# Designing a minibinder against dUTPase, one substitution at a time

The target was a deuterostome deoxyuridine 5'-triphosphate nucleotidohydrolase, or dUTPase, the enzyme that hydrolyzes dUTP and so helps keep uracil out of DNA.

Target sequence: MPCSEDIAAVSPSKRARPSEAPQRLRFMRLSEHATAPTRGSALAAGFDLYSAYDYTIPPMEKALVKTDIQIALPSGCYGRVAPRSGLAAKHFIDVGAGVIDEDYRGNVGVVLFNFGKEKFEVKKGDRIAQLICERIYYPEIEEVQGLEDTERGAGGFGSTGKN

The site combined a helical stretch (Ser85, Ala88, Ala89, Lys90), strand residues (including Met60, Arg80, Ile93 and Asp94) and loops (including Pro83, Phe92, Phe115, Lys117 and Gly158). The starting binder had 67 residues in four helices.

Starting sequence: MTFEEMKDDEAFREELGRDAMRNPGFLREFMLRFYAAEEAARRAGSGEPVDFARFYRDFMAEQRRRQ

Predicted starting complex, target first:
């Protein structure tokens, strides 16, 4: 009778946990001016968002830059609109009001602030921000009469832990 | 080093860009505080520009202490 020790020769299965990677960011163009969101690399934190129109943003002013896309975020995520590092570093462009709720179906707009000393030109098709899908919990809210202390909140004991 | 000289420095760009991407409001706080320092120097009658490199370094040191 053959020995079944071959089981020991097989490494524990590297059965990948069911991957969260198949979740998708779905989108639709609202006009011919839209550019599809893109990921700069497979591990990039977010998707590039593109301007659908031209804008000029004077120093210390802002503009609402339209992408002309709608999106459907993956279940359990909100969308965070974050600056592109290059625009922030070279031109001091920041993003305002960057939360997109999971159920938002309007035109995705990006508020850009120009904190630089020179006007900033946005051209149709420019990458203006990135969209990061961030997992969150949706707890129900509960009012209570008191809350437990924590190490941070209470002060008392344990800030060094090893005491 | 001046604002104009520093903004083209590659090491500066990489560091600032990472922090701006990772930390909401970082760039706004940095630039507004820089402009406030420039205004204070102007009101004090200084003809000297604010030392941008020193301001940046001091700002970054403060941010590290808050982490």
């Amino acid at each position: 009778m053959p020995c079944s020790e071959d089981i020991a020769a097989v490494s524990p299965s590297k059965r990948a946990r069911p991957s969260e990677a198949p979740q998708r960011l779905r989108f639709m163009r609202l006009s011919e001016h839209a550019t599809a969101p893109t990921r700069g690399s497979a591990l990039a934190a977010g998707f590039d968002l593109y301007s659908a129109y031209d804008y000029t943003i004077p120093p210390m002013e802002k503009a609402l830059v339209k992408t002309d896309i709608q999106i459907a975020l993956p279940s359990g995520c909100y969308g965070r609109v974050a600056p592109r590092s290059g625009l922030a570093a070279k031109h001091f462009i920041d993003v305002g009001a960057g939360v997109i709720d999971e159920d938002y179906r309007g035109n995705v707009g990006v508020v850009l602030f120009n904190f630089g000393k020179e006007k900033f030109e946005v051209k149709k098709g420019d990458r203006i921000a990135q969209l990061i899908c961030e997992r969150i919990y949706y707890p129900e809210i509960e009012e209570v009469q008191g809350l437990e202390d924590t190490e941070r909140g209470a002060g008392g004991f344990g800030s060094t832990g090893k005491n | 080093m001046t604002f104009e000289e520093m903004k083209d420095d590659e090491a500066f760009r990489e560091e600032l860009g990472r922090d701006a991407m990772r930390n909401p409001g970082f760039l706004r706080e940095f630039m507004l505080r820089f402009y406030a320092a420039e205004e204070a120097a102007r009101r004090a009658g200084s003809g000297e520009p604010v030392d941008f490199a020193r301001f940046y370094r001091d700002f970054m040191a403060e941010q590290r202490r808050r982490q």

Each variant was compared with the parent sequence, meaning the best design up to that point. All the structures and effects described here came from computer models, and none was measured in an experiment.

## 1. L27F

Leu27, in the binder's third helix, rested against the target's Ala88, Phe92 and Asp94. Replacing it with phenylalanine had a negative predicted effect. The variant could not be placed reliably on the target, possibly because a rigid ring fitted poorly in the space leucine had filled.

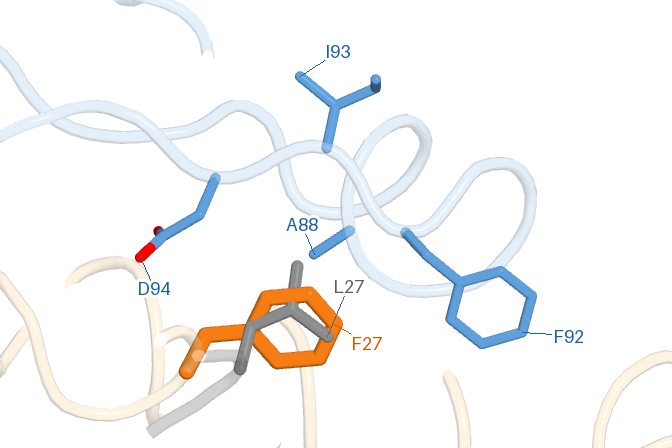
L27F beside target Ala88, Phe92, Ile93 and Asp94, with the old side chain in gray, the new one in orange and target residues in blue. Each close-up shows one of several predicted models, with close polar atoms joined by dashes; some don't hold up in repeat predictions, and the text doesn't count them.

## 2. R18P

Arg18, in the binder's second helix, had no consistent contact with the target. The proline variant was expected to be a weaker binder, and its position on the target was uncertain. Proline lacks the backbone NH that helical hydrogen bonding needs, so it probably disturbed the helix.

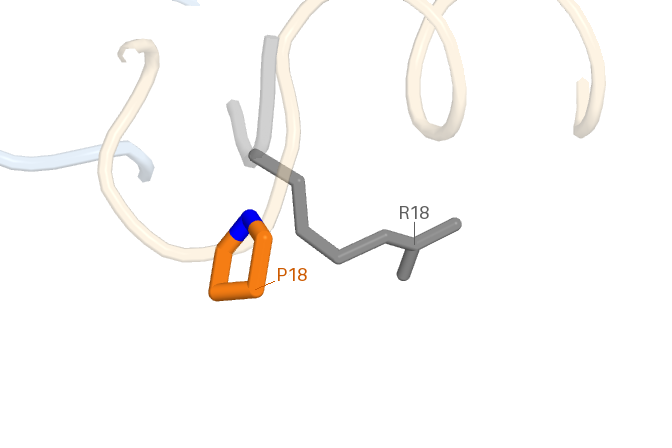
R18P, with no target residue near enough to draw.

## 3. Y35D

The binder's Tyr35, in helix 3, lay against the target's Met60, Phe115 and Lys117 and hydrogen-bonded to the Phe115 backbone. With aspartate there, the predicted effect was strongly negative. No dependable binding mode emerged. A short, charged side chain presumably could neither cover that surface nor reach the backbone.

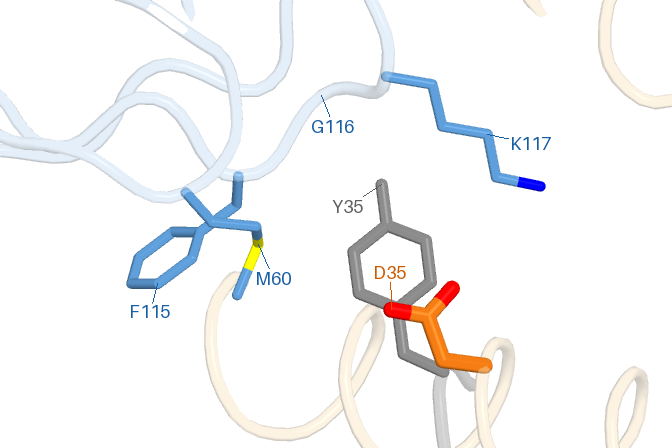
Y35D with target Met60, Phe115, Gly116 and Lys117.

## 4. Y35K

Lysine was next to replace Tyr35, removing the same ring and hydroxyl from the target's Met60, Phe115 and Lys117. This variant was expected to bind more weakly, and it had no well-defined placement. Length alone apparently could not stand in for a flat ring, and the new charge may have been unwelcome near Lys117.

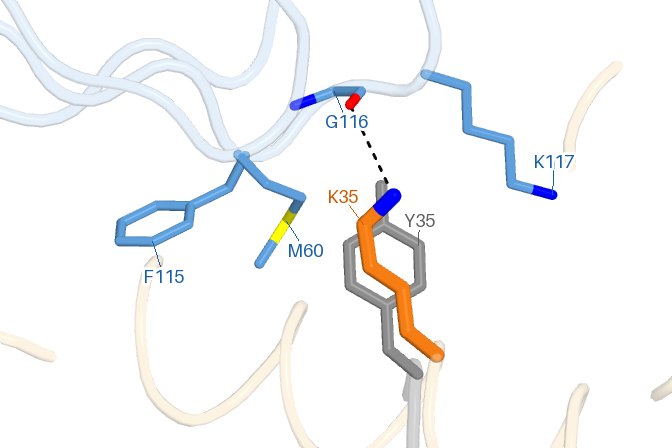
Y35K with target Met60, Phe115, Gly116 and Lys117.

## 5. A20P

Ala20, in the binder's second helix, only grazed the target's Pro83 and Ala88. Proline here gave what was expected to be a much weaker binder. The complex could not be modelled with confidence. As at position 18, helix distortion was a likely cause, this time right beside the target.

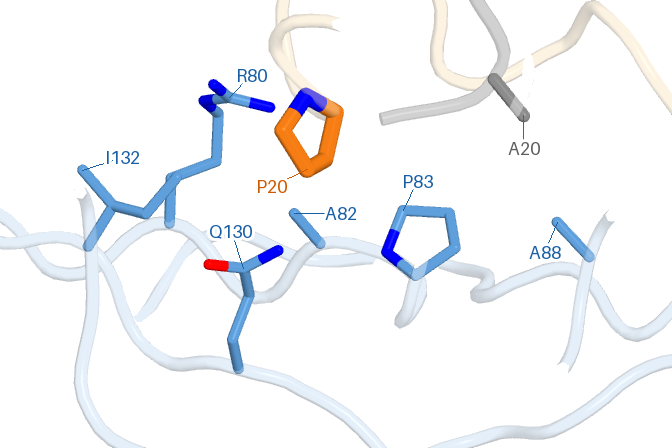
A20P overlaid on the parent's pose, near target Arg80, Pro83, Ala88 and Gln130.

## 6. G17F

The binder's Gly17, also in helix 2, made glancing contact with the target's Ser85 and Ala89. The predicted effect of putting phenylalanine there was negative, and the variant found no convincing position. Glycine may have let the helix approach more closely than a bulky side chain would allow.

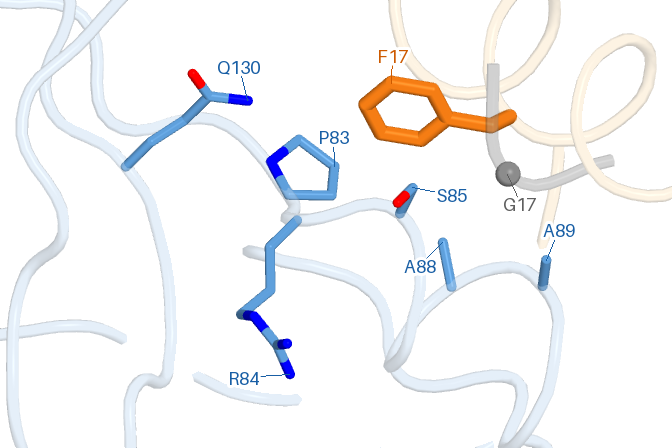
G17F near target Pro83, Ser85, Ala88 and Ala89.

## 7. L27E

This substitution put glutamate in place of the binder's Leu27, amid the target's Ala88, Phe92 and Asp94. A much weaker binder was predicted, with no trustworthy pose. Burying a carboxylate against nonpolar groups is costly, and Asp94 may have repelled it too. Together with L27F, this suggested that both shape and hydrophobicity mattered here.

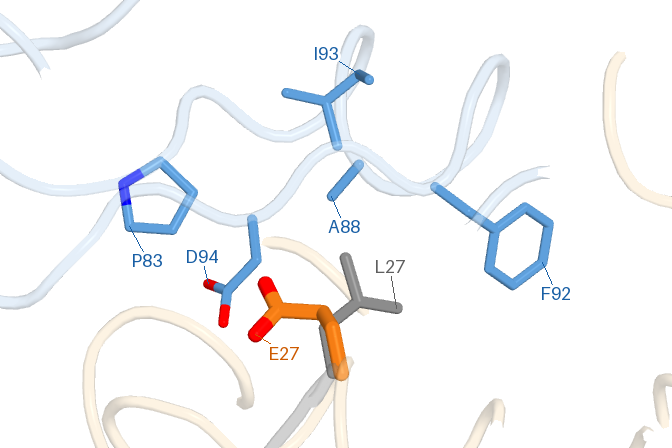
L27E among target Pro83, Ala88, Phe92, Ile93 and Asp94.

## 8. F3D

Phe3, in the binder's first helix, leaned on the target's Phe92 and Lys117. Changing it to aspartate had an essentially neutral predicted effect, so the parent sequence stayed.

Asp3 made no lasting contact. The binder's Lys7 also left Phe92, and its Arg13 left Ala89, while its Glu4 no longer sat near the like-charged target Glu118. Relief of that repulsion may have offset the lost packing.

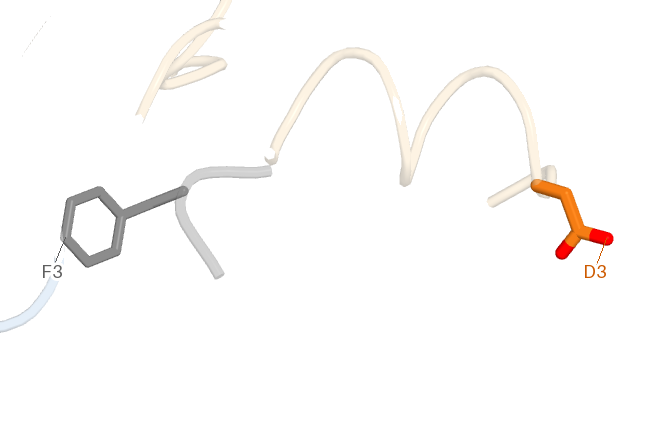
F3D with the parent overlaid on the variant's pose, and no target residue near enough to draw.

## 9. M31W

From helix 3, the binder's Met31 touched both Phe92 and Phe115 of the target. Tryptophan in its place was expected to weaken binding, and the modelled placement became unreliable. Flexible methionine can adapt to neighboring rings, whereas the large, stiff indole probably could not.

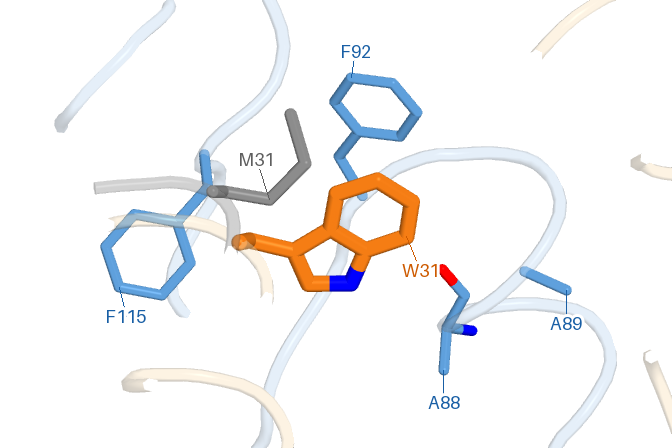
M31W with target Ala88, Ala89, Phe92 and Phe115.

## 10. Y35A

Here the binder's Tyr35, the partner of target Met60, Phe115 and Lys117, was trimmed to alanine. The predicted effect was negative, and no clear binding mode remained. Since alanine added neither charge nor bulk, losing the tyrosine itself seemed to be the common problem in the substitutions at this position.

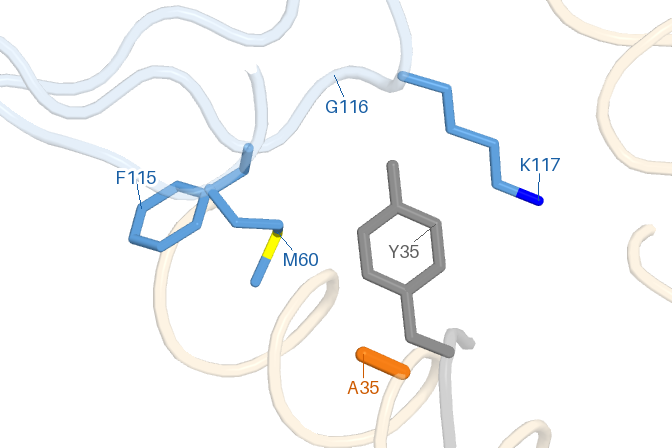
Y35A with target Met60, Phe115, Gly116 and Lys117.

## 11. R57A

Arg57, in the binder's fourth helix, had no regular partner on the target. The alanine variant was expected to be a stronger binder and became the parent sequence. Ala57 did not engage the target either, so contacts did not explain the gain. Alanine's preference for helices may have helped the fold.

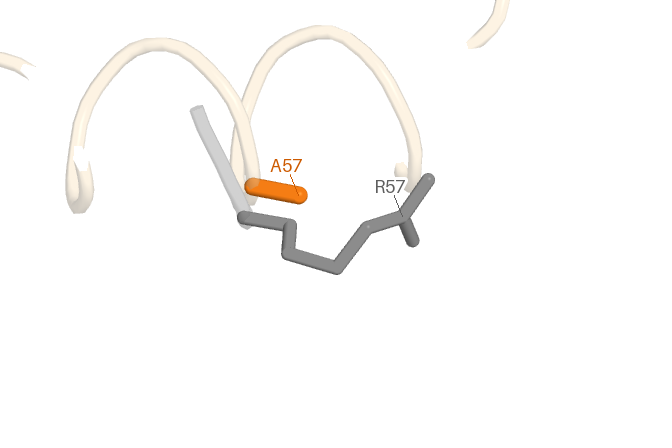
R57A, with no target residue within drawing range.

## 12. M21V

Met21, in the binder's second helix, brushed the target's Arg80, Pro83 and Gln130. With valine, the predicted effect was positive, and M21V joined R57A in the parent sequence.

Val21 packed against the target's Ser85, and its backbone formed a hydrogen bond to Arg80. The shorter side chain may have let this part of the helix settle closer to the target.

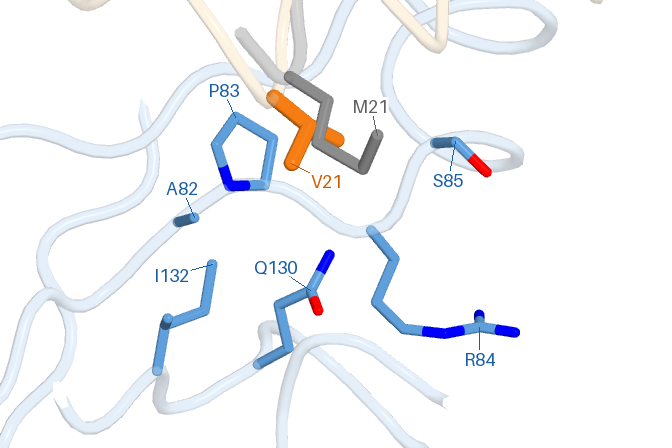
M21V near target Ala82, Pro83, Ser85 and Gln130.

## 13. F30L

Although it belonged to helix 3, the binder's Phe30 made no sustained contact with the target. Leucine there gave a stronger predicted binder and was carried forward with M21V and R57A.

Leu30 also stayed off the target, but the binder's Leu16 gained contact with target Ala89. A smaller side chain perhaps adjusted how the binder's helices fitted together.

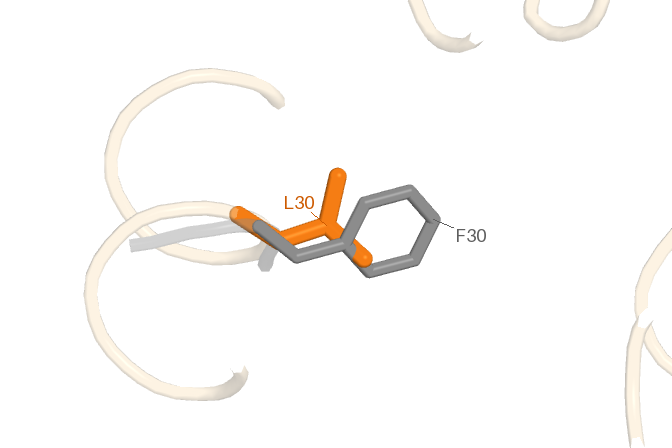
F30L, with no target residue close enough to show.

## 14. F26W

Phe26 was another helix 3 residue of the binder without a stable target contact. Enlarging it to tryptophan had a negative predicted effect.

Trp26 did not engage the target. The binder's Leu16 picked up target Ala88, but its Leu27 lost a contact that the parent sequence made with Ile93. The larger ring may have nudged its neighbor out of position.

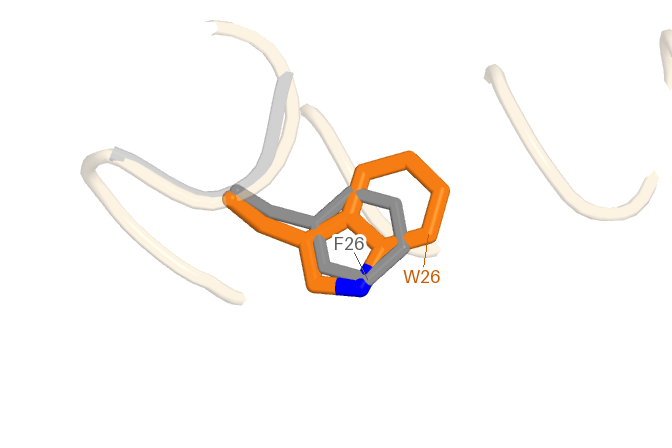
F26W, with no target residue near enough to draw.

## 15. A61E

The binder's Ala61, in helix 4, had no persistent contact with the target. The glutamate variant was expected to bind about as well as the parent sequence and was not kept. Glu61 found no partner on the target, and its charge was probably accommodated by solvent.

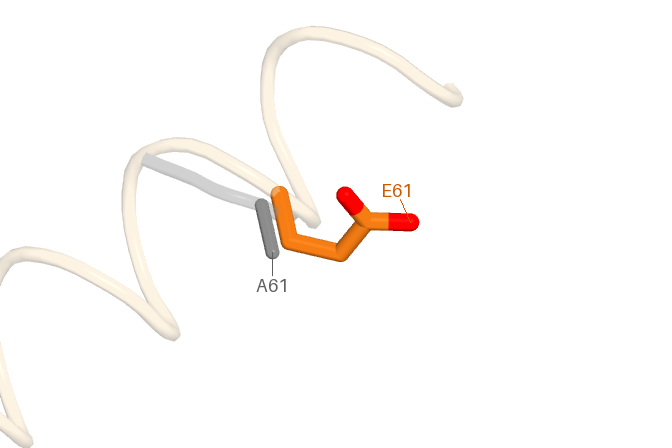
A61E, with no target residue within drawing range.

## 16. E38Y

Glu38, in the binder's third helix, formed a salt bridge with the target's Lys117. When tyrosine replaced it, the predicted effect was strongly negative. Tyr38 held no steady contact, so the charge pair was lost with nothing in return. That pair had likely helped secure this end of the helix.

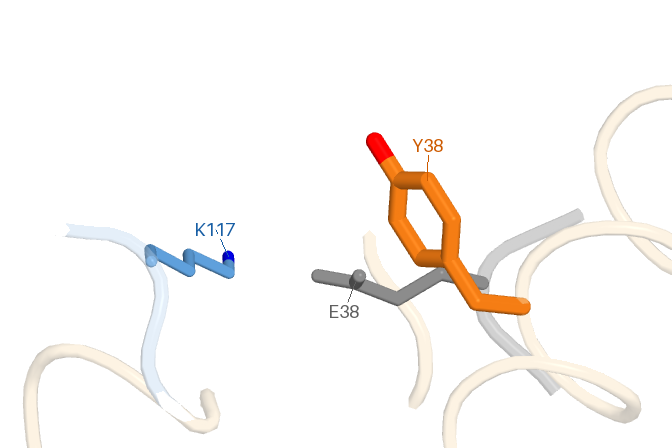
E38Y beside target Lys117.

## 17. L16V

In the parent sequence, Leu16 of helix 2 sat against the target's Ala89 and Phe92. Shortening it to valine left predicted binding about the same, and leucine was retained.

Val16 only skimmed the target's Ala88 and Ala89, while the binder's Leu32 gained contact with Met60. Packing gained in one place may have balanced packing lost in another.

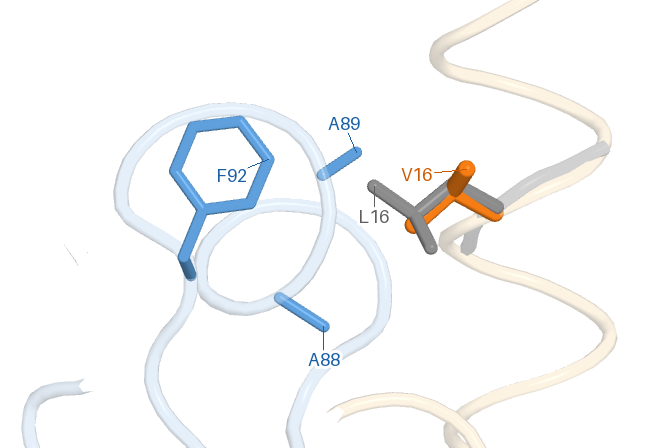
L16V with target Ala88, Ala89 and Phe92.

## 18. G17L

Leucine was substituted for the binder's Gly17, which lightly touched the target's Ser85 and Ala89. The result was expected to be a much weaker binder, and it could not be positioned with any certainty. Like G17F, it pointed to a gap too narrow for a large side chain, even one that favors helices.

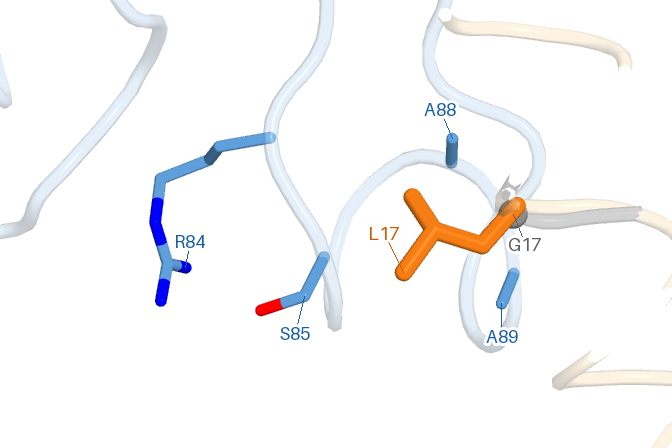
G17L near target Arg84, Ser85, Ala88 and Ala89.

## 19. F3L

The binder's Phe3, still resting on the target's Phe92 and Lys117, was changed to leucine. The predicted effect was negative.

Leu3 kept Phe92 but lost Lys117, and the binder's Lys7 regained a Phe92 contact it had made in the starting design. These shifts did not explain why leucine was unfavorable when the more drastic aspartate had been neutral, although the two were tried in different parent sequences.

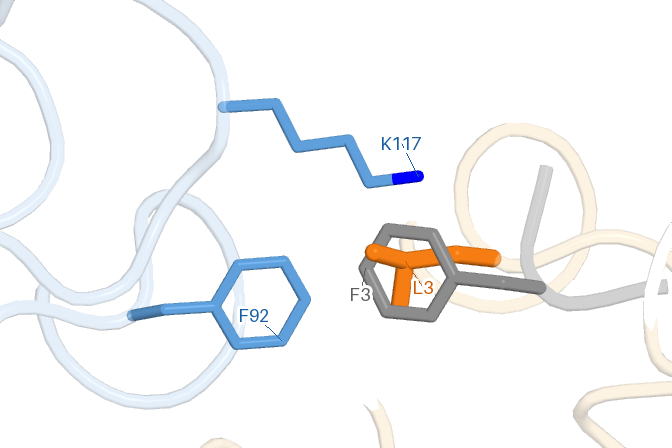
F3L with target Phe92 and Lys117.

## What this target wants from a binder

The best design was M21V/F30L/R57A, which was expected to be a much stronger binder than the starting design and had a confidently modelled interface.

Final sequence: MTFEEMKDDEAFREELGRDAVRNPGFLRELMLRFYAAEEAARRAGSGEPVDFARFYADFMAEQRRRQ

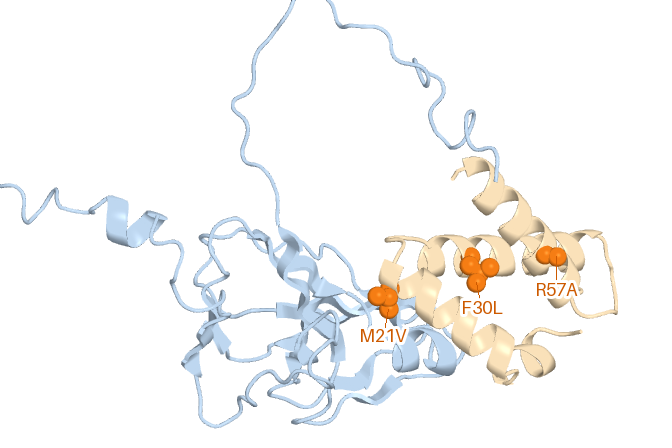
The final complex, with the target in pale blue, the binder in pale orange and the side chains of M21V/F30L/R57A as orange spheres.

The predictions favored a largely hydrophobic helix 3 laid across the target's Phe92 and Phe115. On the binder, that meant leucine at 27, flexible methionine at 31, and tyrosine at 35 for both packing and a hydrogen bond to the target backbone. Glu38 supplied a negative charge for the target's Lys117. The binder's Arg28 and Leu32 also lay against Phe115, and its Arg66 made a backbone hydrogen bond with Gly158, but these positions were never varied.

Along helix 2, the models preferred small residues near the target's Ser85 and Ala89: glycine at 17 and valine at 21. Position 16 accepted leucine or valine, and the binder's Arg13, also never varied, packed against Ala89 and Lys90 despite sharing the lysine's charge. Evidence at position 3 was mixed, with phenylalanine retained. Away from the interface, leucine at 30 and alanine at 57 were favored, a reminder that residues need not touch the target to matter.

The predictions argued against proline in helix 2, bulk at 17, larger rings at 26, and aromatic replacements at 27 or 31. They were most strongly against proline at 20, leucine at 17, acidic side chains at 27 or 35, and trading the Glu38 salt bridge for a tyrosine.